Designing a minibinder against an actinomycete ribonuclease

The target was a ribonuclease from Actinomycetes, or possibly one domain of it, with this sequence: MAQGATSVIGCDEVGRGPLAGPVVAGLVVWDPSIETWPEGLYDSKAITEKRRGPVATAVREVFPHHALGEASAAEVDTEGINNALGIAVVRGLLSLATRGVAIGHSVLLLDGSVDYVTKHLPHPLRVVTREKADRDCVSVAAASVVAKVYRDEHMVSLAKEYPQYGFESHKGYGSASHKEAIRRHGLTPEHRPSWIRL

The starting binder was a helical protein of 75 residues: QFDYDEYEFTEEEKEELKELLKDDEEEDIKDAAEFLNAFKKFAKKVKGGKYAKMWKVYKDTLKENGAKNIFKNFQ

Modelled complex:
Amino acid sequence: MAQGATSVIGCDEVGRGPLAGPVVAGLVVWDPSIETWPEGLYDSKAITEKRRGPVATAVREVFPHHALGEASAAEVDTEGINNALGIAVVRGLLSLATRGVAIGHSVLLLDGSVDYVTKHLPHPLRVVTREKADRDCVSVAAASVVAKVYRDEHMVSLAKEYPQYGFESHKGYGSASHKEAIRRHGLTPEHRPSWIRL
Amino acid sequence: QFDYDEYEFTEEEKEELKELLKDDEEEDIKDAAEFLNAFKKFAKKVKGGKYAKMWKVYKDTLKENGAKNIFKNFQ
Repeated sequence: MAQGATSVIGCDEVGRGPLAGPVVAGLVVWDPSIETWPEGLYDSKAITEKRRGPVATAVREVFPHHALGEASAAEVDTEGINNALGIAVVRGLLSLATRGVAIGHSVLLLDGSVDYVTKHLPHPLRVVTREKADRDCVSVAAASVVAKVYRDEHMVSLAKEYPQYGFESHKGYGSASHKEAIRRHGLTPEHRPSWIRL
Repeated sequence: QFDYDEYEFTEEEKEELKELLKDDEEEDIKDAAEFLNAFKKFAKKVKGGKYAKMWKVYKDTLKENGAKNIFKNFQ
């Protein structure tokens, strides 16, 4: 390996804005031995819902070290979104570390401009923030895809438990139909009460 | 044989760690204790910290995923 080569843990989140469900952080480790990956990762918004599952499967095969961390709707509501994101990322980092990933020798690359993670760690890590990193950093783009698939599947599963709300379609976001369902049926434990203005 | 009293854990924290790590070898117990002690020390320095919440997050996550070599891999 070239001198100075360092692994990168790309991190991106899904579920910051919904009225219900968890926030999910994806973490994908890149190192220089990974030279190829699925096409279209850098334009992840263009990946159709039908294609997203297969792309996530290919990502998990190409990037053998990956993890998900989540924070529940209750944690979002009680701790606030930035702390909940930090909790989600910490859970993902702990998952990688227990599987043998050398977190201390990696750069944590966070999509966005805010480091919501460091204050929750046992000591500082090398953290880099980069706005729109999912468009030009492959591990962040990969993280965004696996997090999206996971959270969408989670919300589809919640729709089986709470069929009245349309979680399979709106994924917990505040669509008109979701708000109407809330007016008619009230809140579930999966809602974020302090986020809801009807 | 592991001496949790070498660290500044509360009595409740010690009981939680003893249960969490009861099936682990002493070397792994030491690694996990040093990891959680490092977290405790760092949390005291950070304003706006949520020590009780993050202690529970760390403990529960290590229970679910295992605690082996956690400090070694975070350093």

The site on the target combined a largely nonpolar helical surface, including Ile87, Val90, Leu93, Leu94 and Ala97, with loops around Ile103 and Pro122. Its charged residues included Glu75, Glu79 and Arg91. The binder's second helix lay along the Pro122 loop, its third met the helical surface, and its fourth reached toward Ile103.

Each design was made from the best one so far, the current lead, and compared with it. All structures and outcomes were computed, and none was measured in an experiment.

Y58L, in the binder's third helix, was likely a setback. Tyr58 had rested against target Val90 and Leu94 and hydrogen-bonded to the backbone of His120. Leucine kept only the Leu94 contact, apparently lacking the reach to bridge helix and loop.

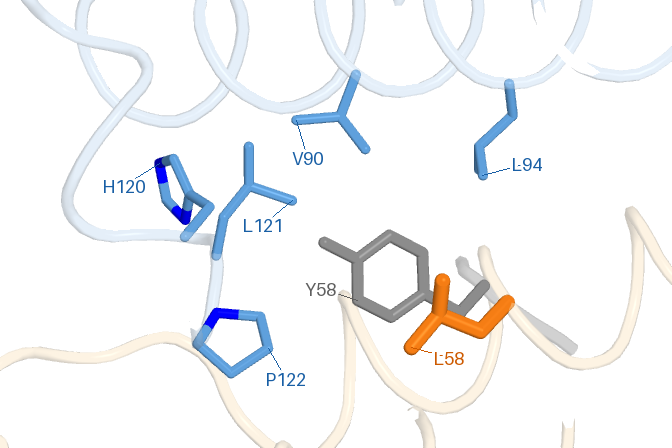
Y58L is shown near target Val90, Leu94 and His120, with the old side chain gray, the new one orange and target residues blue. Throughout, dashed lines are the polar contacts of just the one model drawn; the text goes by what most predictions agree on, which may be fewer bonds.

The verdict on Y58T was greatly reduced predicted binding. The binder could no longer be placed reliably on the target. Threonine is short and branches near the backbone, so it probably left much of the ring's space empty.

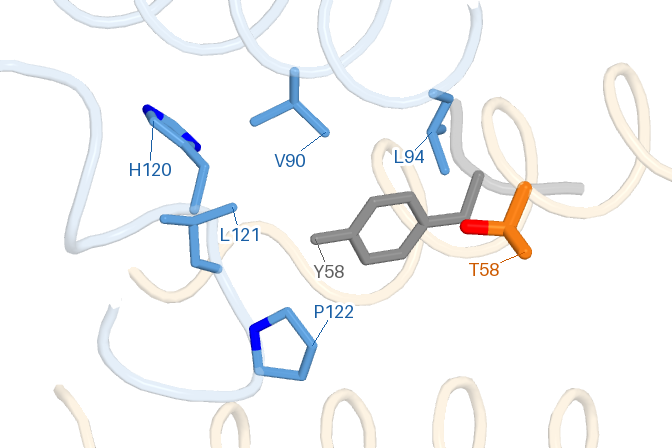
Y58T is shown with target Val90, Leu94 and His120.

The F42I variant, altered in the second helix, was predicted to bind worse and was dropped. Binder Phe42 had covered target Lys119, Leu121 and Pro122, whereas isoleucine met only Pro122. Being nonpolar did not seem to be enough here.

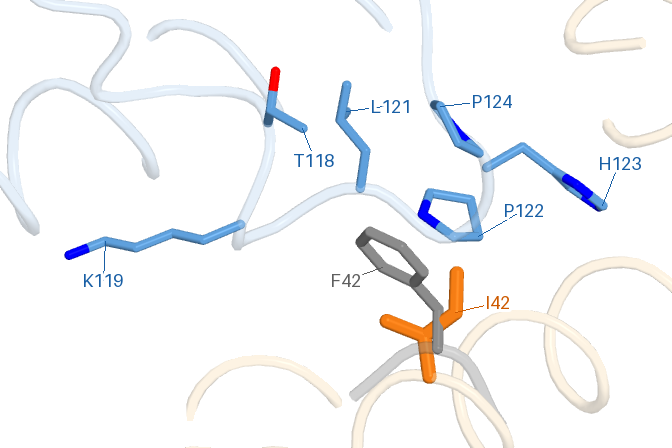
F42I is shown beside target Lys119, Leu121 and Pro122.

After F39L and F74Y together, predicted binding deteriorated, and no dependable binding arrangement emerged. Binder Phe39, in the second helix, had touched target Pro122, while binder Phe74, in the fourth, had sat among target Leu93, Leu94, Ala97, Ile103, Leu121 and Leu125. A hydroxyl may be costly in such an oily pocket, but the paired substitutions left the cause open.

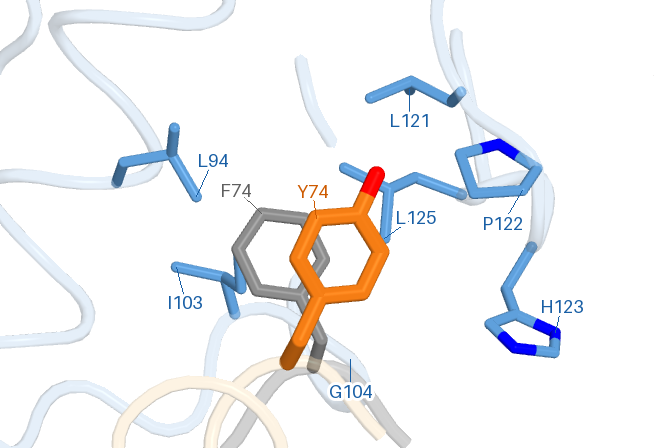
F74Y is shown among target Leu94, Ile103, Leu121 and Leu125.

K50N, in the third helix, was likely an improvement. Binder Lys50 had formed a salt bridge with target Glu79, and asparagine made a hydrogen bond to the same residue. Exposed salt bridges often contribute little, though this exchange alone did not explain the gain. The design became the current lead.

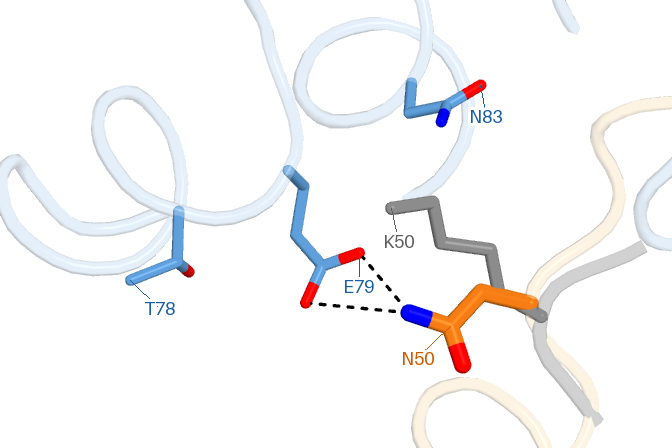
K50N is shown near target Thr78, Glu79 and Asn83.

The verdict on M54F with F74L was a steep fall in predicted binding, with the binder's placement left uncertain. Met54, in its third helix, had fitted against target Val90 and His120. A rigid ring might have crowded that spot, or leucine might have underfilled the pocket that had held binder Phe74.

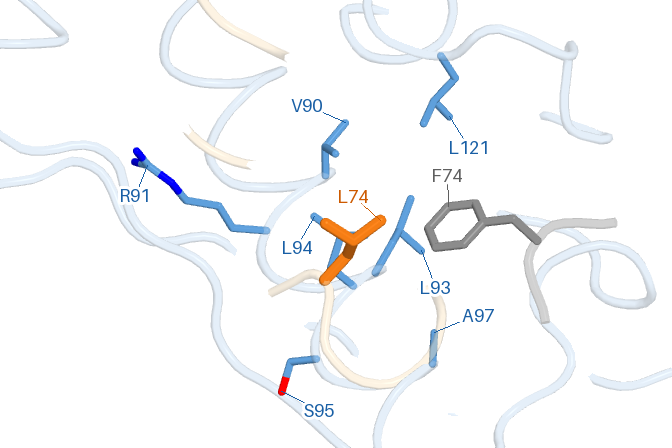
F74L is laid onto the earlier design's pose, near target Leu93, Leu94, Ala97 and Leu121.

The variant carrying F39L alone was expected to bind worse and was set aside. In the current lead, Phe39 touched both His120 and Pro122 of the target. Leucine reached only Pro122, suggesting that the broad ring covered this loop better.

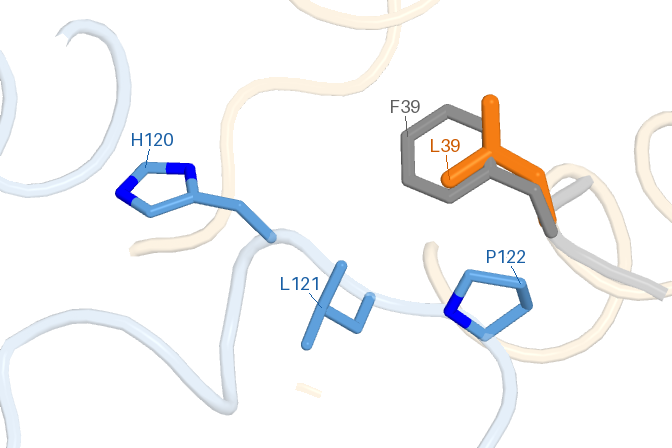
F39L is shown against target His120, Leu121 and Pro122.

After K53V and N69G, predicted binding improved. Binder Lys53, in the third helix, had made a salt bridge with target Glu75 but also lay near the positive Arg91. Valine gave up the bridge and removed that like-charge pairing while still touching target Glu79 and Ile87. In a binder loop, Asn69 had only grazed target Ala97, and glycine made no lasting contact. Binder Asn50 also switched its hydrogen bond from target Glu79 to His120. Relief of repulsion was a plausible cause, though neither substitution was tested alone. Both joined K50N in the current lead.

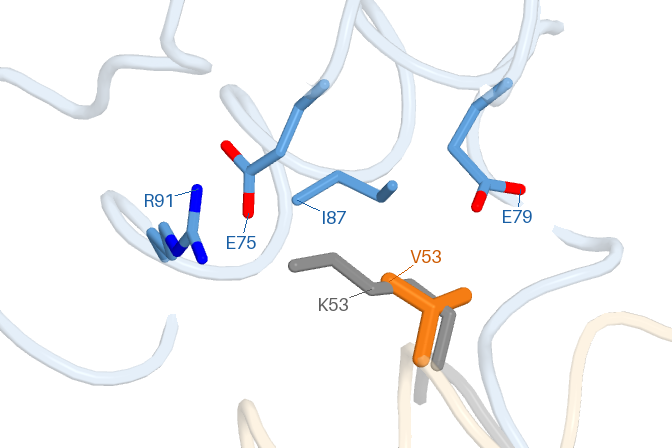
K53V is shown with target Glu75, Glu79, Ile87 and Arg91.

F74I was likely a major setback. Isoleucine still touched target Leu93, Leu94 and Ile103 but lost Ala97 and Leu121, apparently failing to span the pocket. New contacts between binder Gln75 and target His123, including a hydrogen bond, did not compensate.

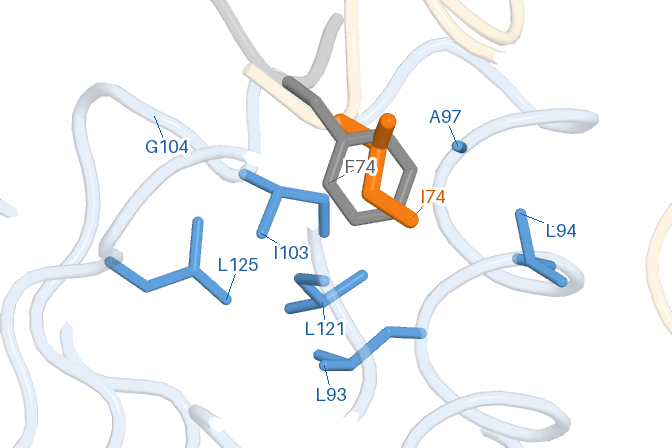
F74I is shown among target Leu93, Leu94, Ala97, Ile103 and Leu121.

The verdict on F39L, tried again in the newer lead, was sharply reduced predicted binding. Binder Phe39 now lay across target His120, Leu121 and Pro122, and leucine again kept only Pro122. Binder Val53 also lost touch with target Glu79. The same substitution may have cost more because the ring was doing more in this background.

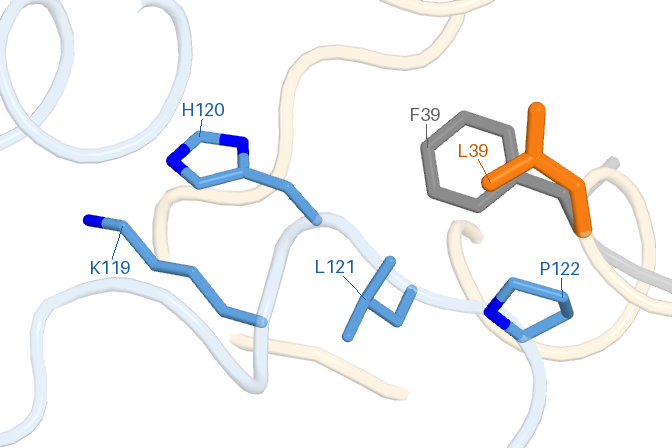
F39L is shown beside the target loop from Lys119 to Pro122.

The variant combining V53Y and F74L was predicted to bind far worse and was dropped. Binder Tyr53 gained hydrogen bonds to target Glu75 and Arg91, but binder Leu74 retained only Ile103 of the target pocket, and binder Asn50 lost its bond to target His120. Poor filling of the pocket would agree with the F74I result, although the tyrosine could also have contributed.

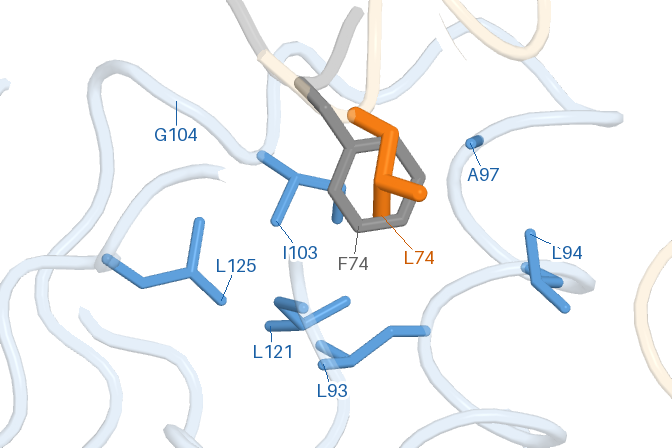
F74L is shown with target Leu93, Leu94, Ile103 and Leu121.

After V57K, in the third helix, predicted binding deteriorated severely, and the complex had no convincing arrangement. Binder Val57 had leaned on target Arg91. An arginine offers a nonpolar stem for such packing, but lysine probably brought a second positive charge too near its tip.

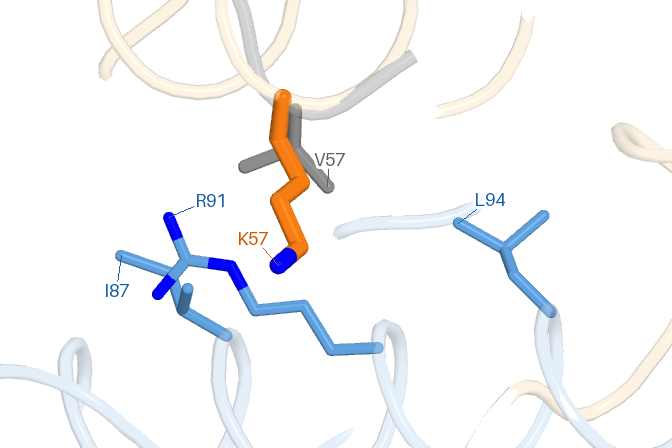
V57K is laid onto the earlier design's pose, beside target Ile87, Arg91 and Leu94.

F42H with Y58F was likely a wash. Binder His42 hydrogen-bonded to the backbone of target Lys119 and Leu121. Binder Phe58, lacking the hydroxyl, lost the bond to target His120 but touched Leu94 and Leu121, while binder Phe39 slipped off Leu121. Gains and losses may have cancelled, or both substitutions may have been harmless. Neither was carried forward.

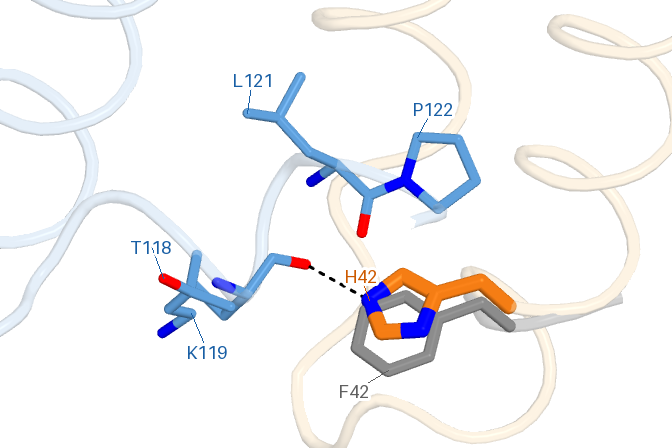
F42H is shown near target Thr118, Lys119, Leu121 and Pro122.

The verdict on F35D with F39A, both in the second helix, was much weaker predicted binding. Binder Phe35 had rested on target Pro122, whereas aspartate only brushed Pro122 and His123. Alanine gave up target His120 and Leu121, and among other shifts binder Asn50 lost its hydrogen bond to His120. Removing both rings probably stripped too much nonpolar cover from the loop.

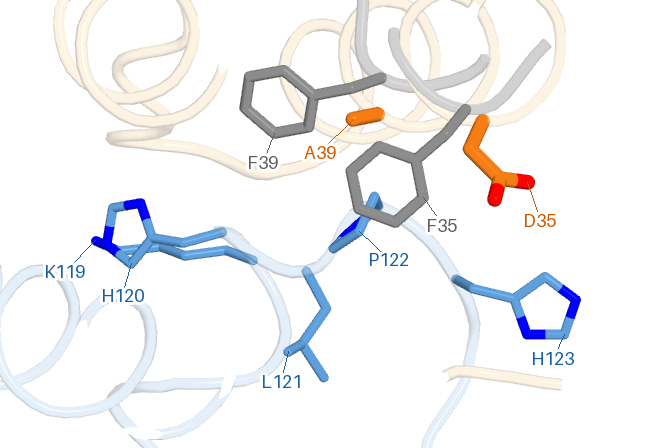
F35D and F39A are shown along the target loop from Lys119 to His123.

The F42R variant was a keeper, predicted to bind better. Where phenylalanine had simply lain against the loop, arginine hydrogen-bonded to the backbone of target Thr118 and Leu121 while touching Thr118 and Pro122. Exposed backbone carbonyls accept hydrogen bonds, which could explain why a donor suited this spot better than phenylalanine or isoleucine. F42R was added to the current lead.

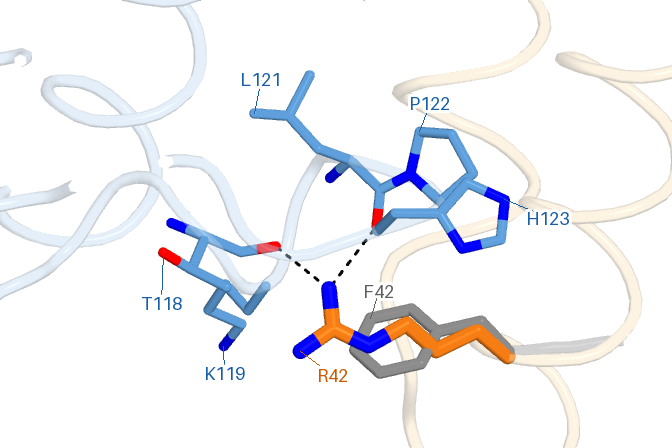
F42R is shown with target Thr118, Leu121 and Pro122.

After G69S, predicted binding remained comparable. Neither glycine nor serine at this binder loop position engaged the target consistently. Nearby, binder Ile70 picked up target Ala97 and binder Asn73 let go of target Ala102. The current lead kept glycine.

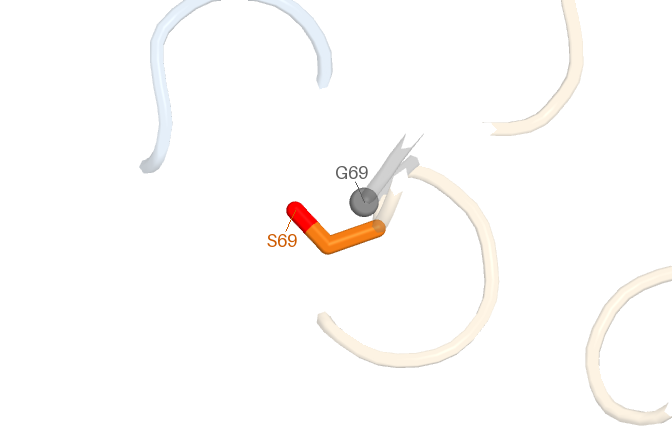
G69S is shown with no target residue close enough to be drawn.

R42N was likely neither a gain nor a loss. Asparagine lost target Thr118 but preserved the hydrogen bond to the Leu121 backbone and the Pro122 contact, while binder Val46 gained contact with target Lys119. This suggested that hydrogen bonding mattered more than arginine's charge or length. The current lead retained Arg42.

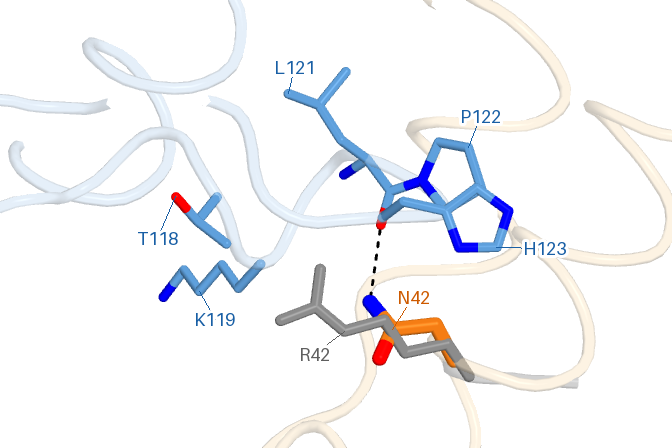
R42N is shown beside target Thr118, Lys119, Leu121 and Pro122.

The verdict on F35T was reduced predicted binding. Threonine still touched target Pro122 and added His123, and binder Tyr58 and Phe74 also gained contact with Pro122. However, binder Arg42 lost its packing against target Thr118 and Pro122, and binder Asn50 lost a bond to the target Lys119 backbone. The cost may therefore have arisen elsewhere along the loop.

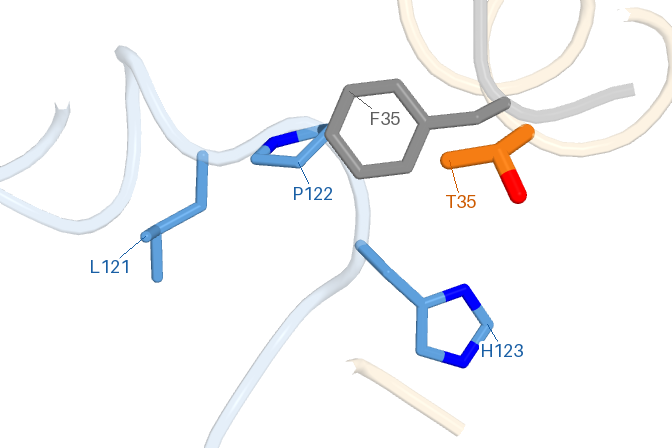
F35T is shown near target Leu121, Pro122 and His123.

The best design overall carried F42R, K50N, K53V and N69G. It had a confidently modelled interface and was predicted to bind far better than the starting binder. Its sequence was: QFDYDEYEFTEEEKEELKELLKDDEEEDIKDAAEFLNAFKKRAKKVKGGNYAVMWKVYKDTLKENGAKGIFKNFQ

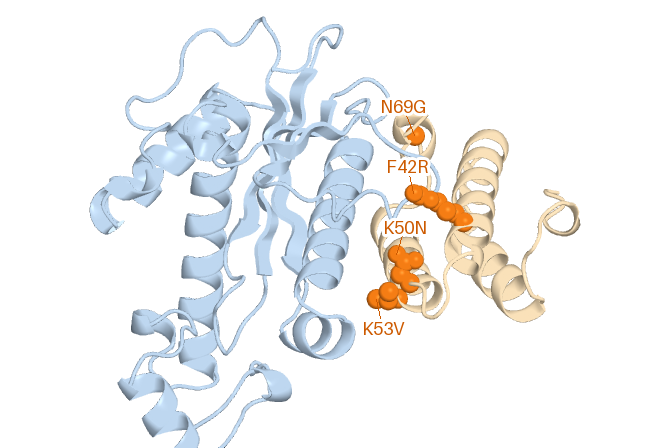
The whole final complex is shown with the target pale blue, the binder pale orange and the side chains that differ from the start as orange spheres.

Taken together, the predictions favored a binder that set aromatic rings against the target's nonpolar surfaces: Phe74 in the pocket between target Leu94, Ile103 and Leu121, Phe35 and Phe39 on the loop around target Pro122, and Tyr58 between target Leu94 and His120. Phenylalanine was tolerated at binder position 58, at least alongside F42H. Binder Met54 against target Val90, and binder Asn73 bonding to the backbone of target Ala97, Ile103 and Gly104, also formed part of the interface, though their individual worth went untested.

Around that core, the predictions favored a hydrogen-bond donor such as arginine or asparagine at binder position 42, asparagine at 50, and small uncharged side chains at 53 and 57 near target Arg91, with the evidence at 53 coming only from paired substitutions. They disfavored replacing the rings at 35, 39, 58 or 74 with smaller side chains, even nonpolar ones, putting isoleucine at 42, and bringing positive charge up against target Arg91.